GreA is a bacterial transcription elongation factor that helps stalled RNA polymerase resume its work. The site addressed by this antibody Fv lay in the C-terminal half of GreA, where strands and a short helical segment formed a hydrophobic patch bordered by loops and charged side chains.

Target sequence: MDNHNDKIQFTPSGLEELKTELTELKDLKLPSAIERVARARDFGDLSENAEYHAAKEELSFIEGRLEELEDIIAKAQVVGSPSHGSIDIGCKVTIDLNGSEHTYEIVGDWEADPLKKKISHTSPLGQALLGKKKGESVEFEAPAGKVVYKIKKIH

Starting Fv: VH: QVQLVQSGAEVKKPGASVKVSCKASGYTFTNYNMHWVRQAPGQGLEWMGYIFAGDGTKKYAQNFQDRVTMTRDTSISTAYMELSRLRSDDTAVYYCARLKYIDLYFAGFEYWGQGTTVTVSS VL: DIVMSQSPSSLSASVGDRVTITCKSSQSLTLRGFPEDFLAWYQQKPGKSPKLLIYWADTLDSGVPDRFSGSGSGTDFTLTISSLQPEDFATYYCQQLLSELTFGQGTKLEIK

All structures and effects described here came from a prediction model, not from measurement, and real binding may differ. Antibody residues are marked VH or VL and numbered sequentially along each chain; unmarked residues belong to GreA. Each variant was compared with the best design so far, called the reference.

## Round 1: VL L101M

The swap VL L101M was expected to hurt, so the starting design remained the reference. In CDR-L3, the leucine had rested against A144 in a target loop, whereas the methionine could not be placed reliably. A compact, branched side chain may have suited this small contact better than a long, flexible one.

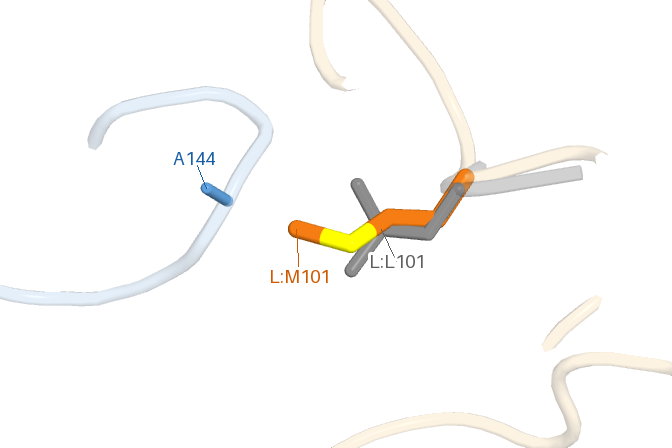
VL L101M beside GreA A144, with the old side chain in gray, the new one in orange and the target in blue. Here and below, any dashes link polar atoms that lie close in one sampled model; the text follows the consensus of the predictions, so the two can differ.

## Round 2: VH F52Y

VH F52Y was expected to help and was carried forward. Both rings lay against K146 and V148 from CDR-H2, and the added hydroxyl made no evident hydrogen bond. Elsewhere, VH D103 gained packing against K117, VH L104 shifted from target Y104 to V147, and VH N31 lost its hydrogen bond to N98. Tyrosine may have better suited the partly polar surroundings of the lysine.

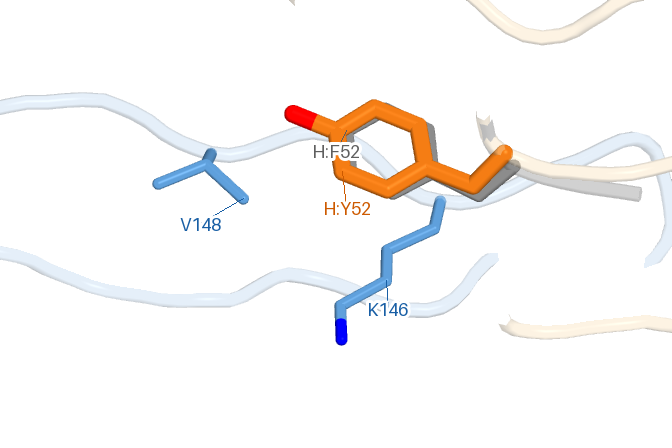
VH F52Y with GreA K146 and V148.

## Round 3: VH F106L

VH F106L was expected to hurt badly and was discarded. This CDR-H3 phenylalanine had covered A142, A144, G145 and V147, while the position of the leucine was uncertain. Hydrophobicity alone was apparently insufficient, perhaps because a broad, flat ring fitted better over such small residues.

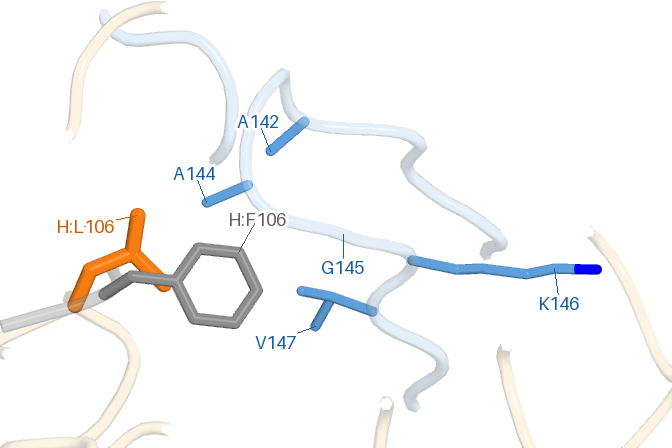
VH F106L with GreA A142, A144, G145, K146 and V147.

## Round 4: VL L31E

Little change was expected from VL L31E, and the reference stood. Glutamate in CDR-L1 touched P124 as leucine had, presumably through its methylene groups. VH L104 lost contact with V147, and VL W56 with P114 and L115, at no clear net cost.

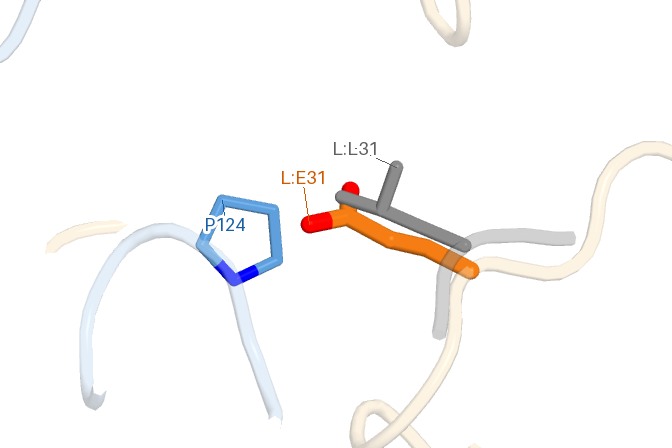
VL L31E next to GreA P124.

## Round 5: VH D103E

VH D103E was expected neither to help nor to hurt, and was not kept. Either acid in CDR-H3 formed a hydrogen bond to target Y104 and a salt bridge to K117, and packed against both. Despite small packing shifts elsewhere, the extra methylene seemed easy to accommodate.

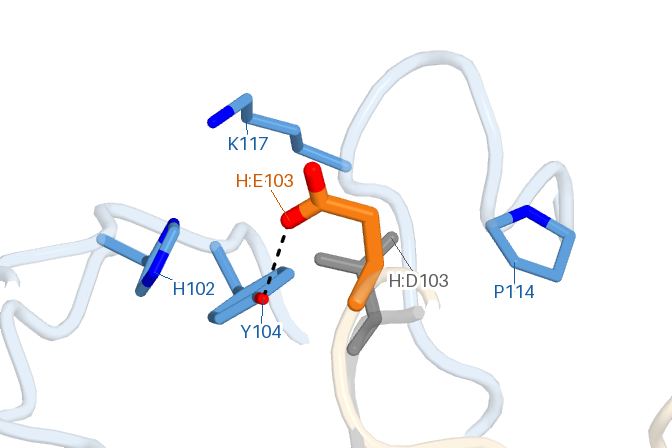
VH D103E among GreA H102, Y104, P114 and K117.

## Round 6: VH Y101Q + VL E36Y

Together, VH Y101Q + VL E36Y were expected to help, and both entered the reference. In CDR-L1, the glutamate had lacked a stable partner, whereas the tyrosine hydrogen-bonded to D113 and lay against P114 and L115. VH position 101, in CDR-H3, only grazed the target before and after. VH I102 also gained contact with L115, and VL W56 lost P114. Replacing an acid near D113 with a ring able to donate a hydrogen bond was a plausible benefit, but neither swap was tested alone.

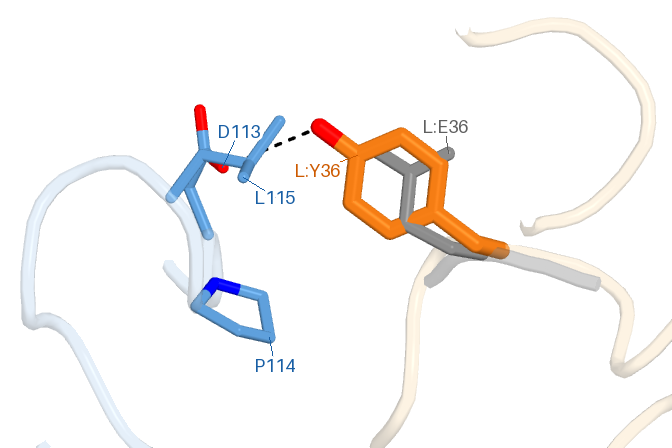
VL E36Y with GreA D113, P114 and L115.

## Round 7: VL L31E

Applied to the updated reference, VL L31E was expected to help and was retained. The side chain again met P124 before and after, and the only other change was that VH I102 lost contact with L115. These contacts did not explain the gain. The contrast with round 4 suggested that the effect depended on the surrounding sequence.

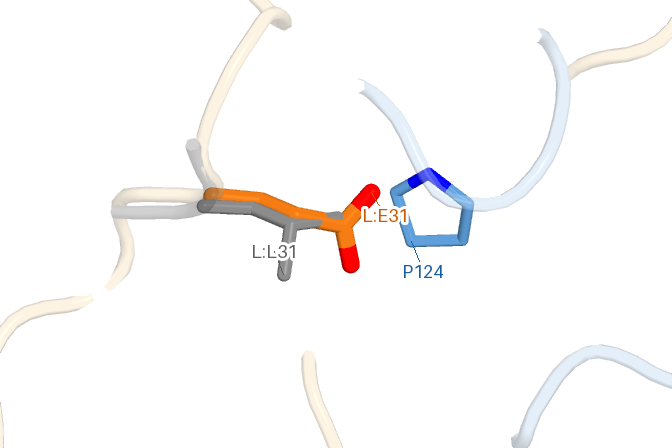
VL L31E alongside GreA P124.

## Round 8: VH L104R

VH L104R was expected to hurt severely, leaving the reference unchanged. The CDR-H3 leucine had nestled among target I95, L97, Y104, L125 and Y149; arginine kept only L125. Its neighbors suffered too: VH D103 lost its hydrogen bond to H102 and salt bridge to K117, and VH Y105 parted from L125. A bulky, charged group in this hydrophobic patch probably unsettled the loop.

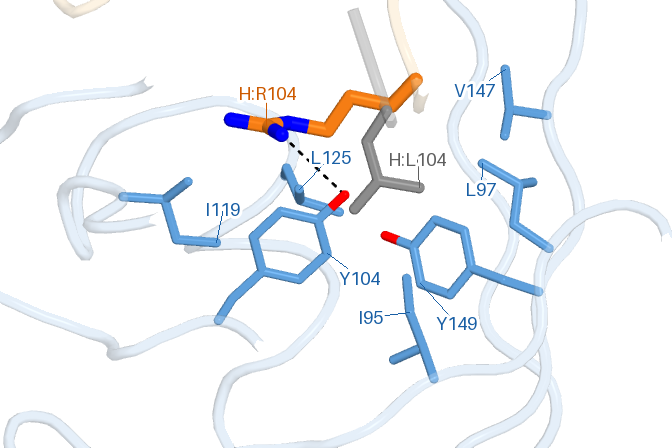
VH L104R with GreA I95, L97, Y104, I119, L125, V147 and Y149.

## Round 9: VH Y32F + VL R32K

The pair VH Y32F + VL R32K was expected to make little difference, and neither swap was adopted. In CDR-H1, either ring merely brushed N98. In CDR-L1, lysine preserved the arginine's contact with T122 but not its salt bridge to D109, suggesting that this bridge was dispensable.

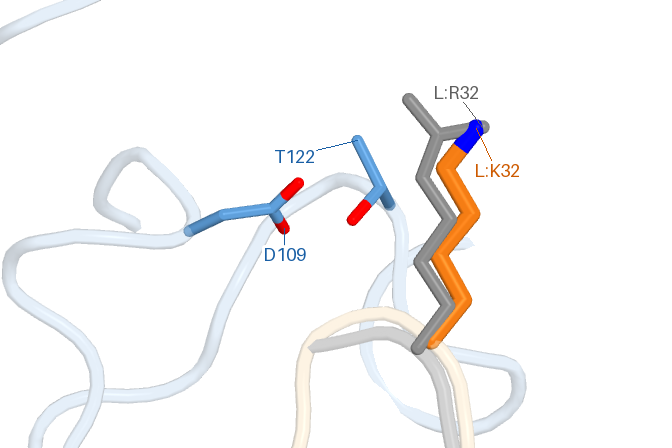
VL R32K near GreA D109 and T122.

## Round 10: VH L104G

No clear effect was expected from VH L104G, so leucine stayed. Glycine gave up the packing in the hydrophobic patch and only skimmed L97, L125, V147 and Y149. VH D103 lost its hydrogen bond to H102 but reached P114, VH I102 met L115, and VH Y105 hydrogen-bonded to S123. These adjustments may have compensated, and lost leucine packing alone seemed unlikely to explain the arginine result.

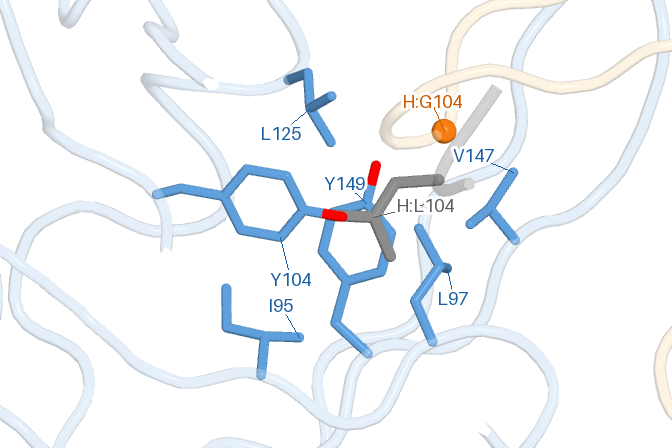
VH L104G with GreA I95, L97, Y104, L125, V147 and Y149.

## Round 11: VH N33E

VH N33E was expected to hurt greatly and was rejected. The CDR-H1 asparagine had fitted against G145 and K146 and hydrogen-bonded to the K146 backbone. Glutamate kept that bond and the G145 contact but no longer packed against K146; the salt bridge from VL R32 to D109 also disappeared. A longer, charged side chain may have been hard to bury against the target backbone, even beside a lysine.

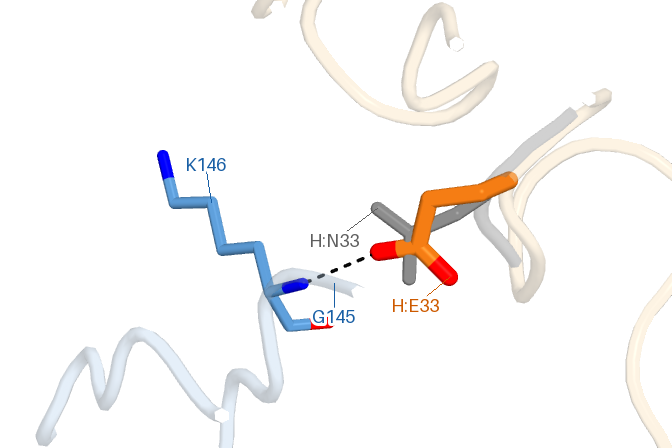
VH N33E beside GreA G145 and K146.

## Round 12: VL P35G

VL P35G was expected to be roughly neutral and was not carried forward. Proline in CDR-L1 had leaned on A112 and P114, whereas glycine made no lasting contact. That packing apparently contributed little.

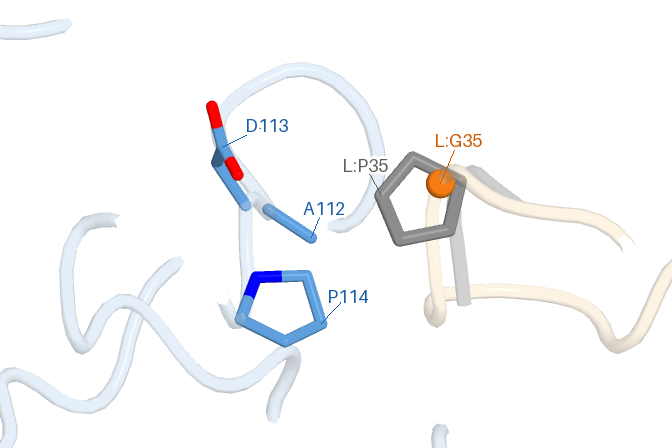
VL P35G with GreA A112, D113 and P114.

## Round 13: VL R32Q

With VL R32Q, the design was expected to fare about the same, and arginine remained. Glutamine replaced the D109 salt bridge with hydrogen bonds to D109 and T122 while still resting on T122. A positive charge thus seemed unnecessary here.

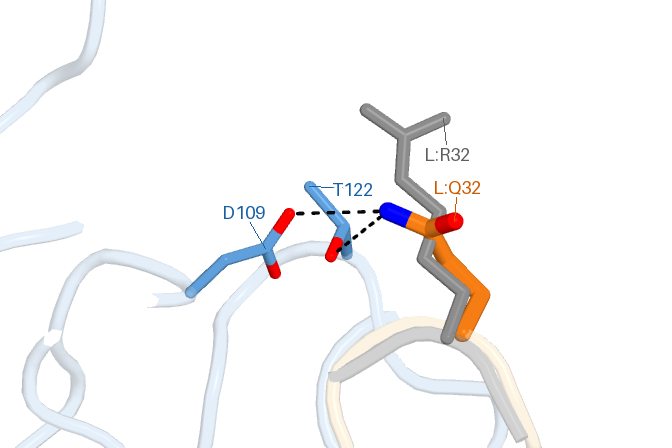
VL R32Q with GreA D109 and T122.

## Round 14: VL Y36V

VL Y36V was expected to hurt, and the reference kept its tyrosine. Valine maintained neither the hydrogen bond to D113 nor the packing against P114 and L115, probably because it was too short and lacked a hydroxyl. This supported a role for the tyrosine, without settling what VH Y101Q had contributed in round 6.

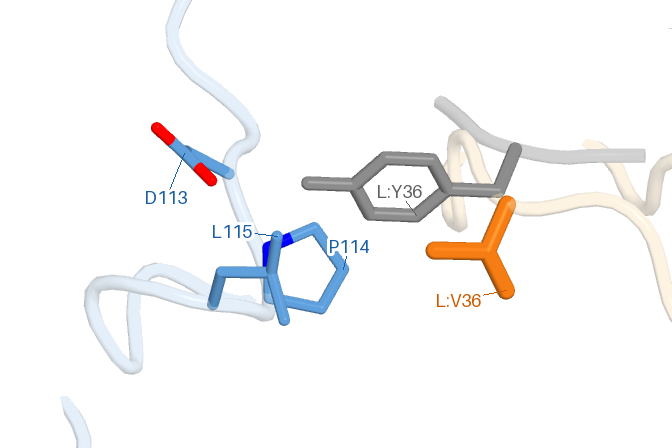
VL Y36V near GreA D113, P114 and L115.

## Round 15: VH L104D

VH L104D was expected to hurt substantially and was set aside. Aspartate hydrogen-bonded to the L125 backbone and touched L125 and F140, but abandoned target I95, L97, Y104 and Y149. VH D103 also lost its bond to H102, and VH Y105 and VL E31 separated from L125 and P124, respectively. Since glycine was tolerated and arginine was not, charge within the hydrophobic patch was the likely problem.

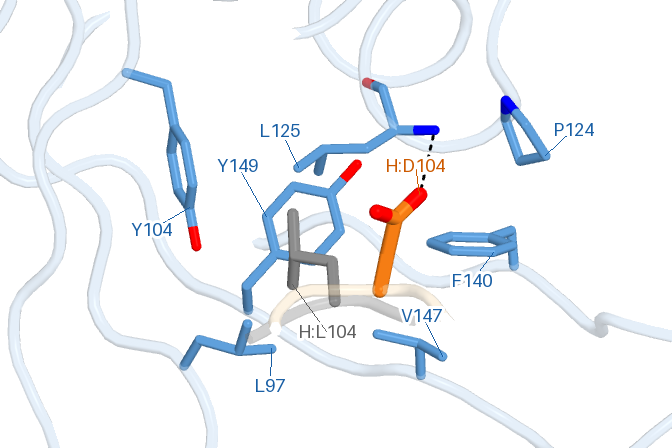
VH L104D with GreA L97, Y104, P124, L125, F140, V147 and Y149.

## The final design and the site's preferences

The best design overall was the reference from round 7, carrying VH F52Y + VH Y101Q + VL L31E + VL E36Y. It was predicted to be far better than the start, with moderate confidence in its modelled interface.

Final Fv: VH: QVQLVQSGAEVKKPGASVKVSCKASGYTFTNYNMHWVRQAPGQGLEWMGYIYAGDGTKKYAQNFQDRVTMTRDTSISTAYMELSRLRSDDTAVYYCARLKQIDLYFAGFEYWGQGTTVTVSS VL: DIVMSQSPSSLSASVGDRVTITCKSSQSLTERGFPYDFLAWYQQKPGKSPKLLIYWADTLDSGVPDRFSGSGSGTDFTLTISSLQPEDFATYYCQQLLSELTFGQGTKLEIK

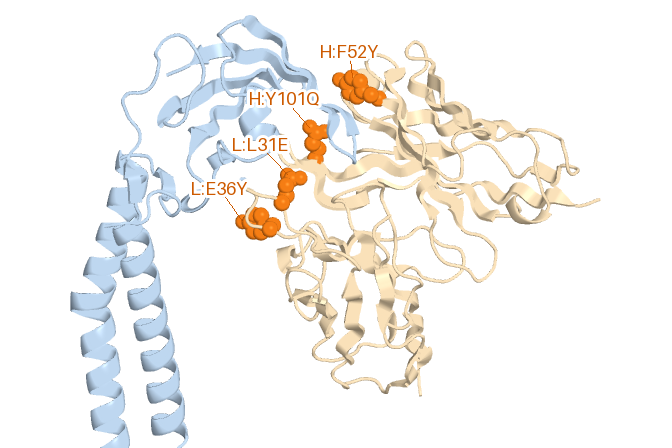
The whole final complex, with GreA in pale blue, the Fv in pale orange and side chains that differed from the start as orange spheres.

Around the target segment from A142 to V148, the predictions favored a close fit: phenylalanine over leucine at VH 106, asparagine over glutamate at VH 33, tyrosine over phenylalanine at VH 52, and leucine over methionine at VL 101. At the loop from D113 to L115, they favored a side chain at VL 36 that could both pack and hydrogen-bond, as tyrosine did. Glutamate at VL 31 was preferred only in the later background.

The hydrophobic patch accepted leucine or glycine at VH 104, either acid served beside K117 at VH 103, and VL 32 and VL 35 tolerated the swaps tried. Above all, the predictions favored keeping the aromatic ring at VH 106, avoiding a longer acidic residue at VH 33, and avoiding charge of either sign at VH 104.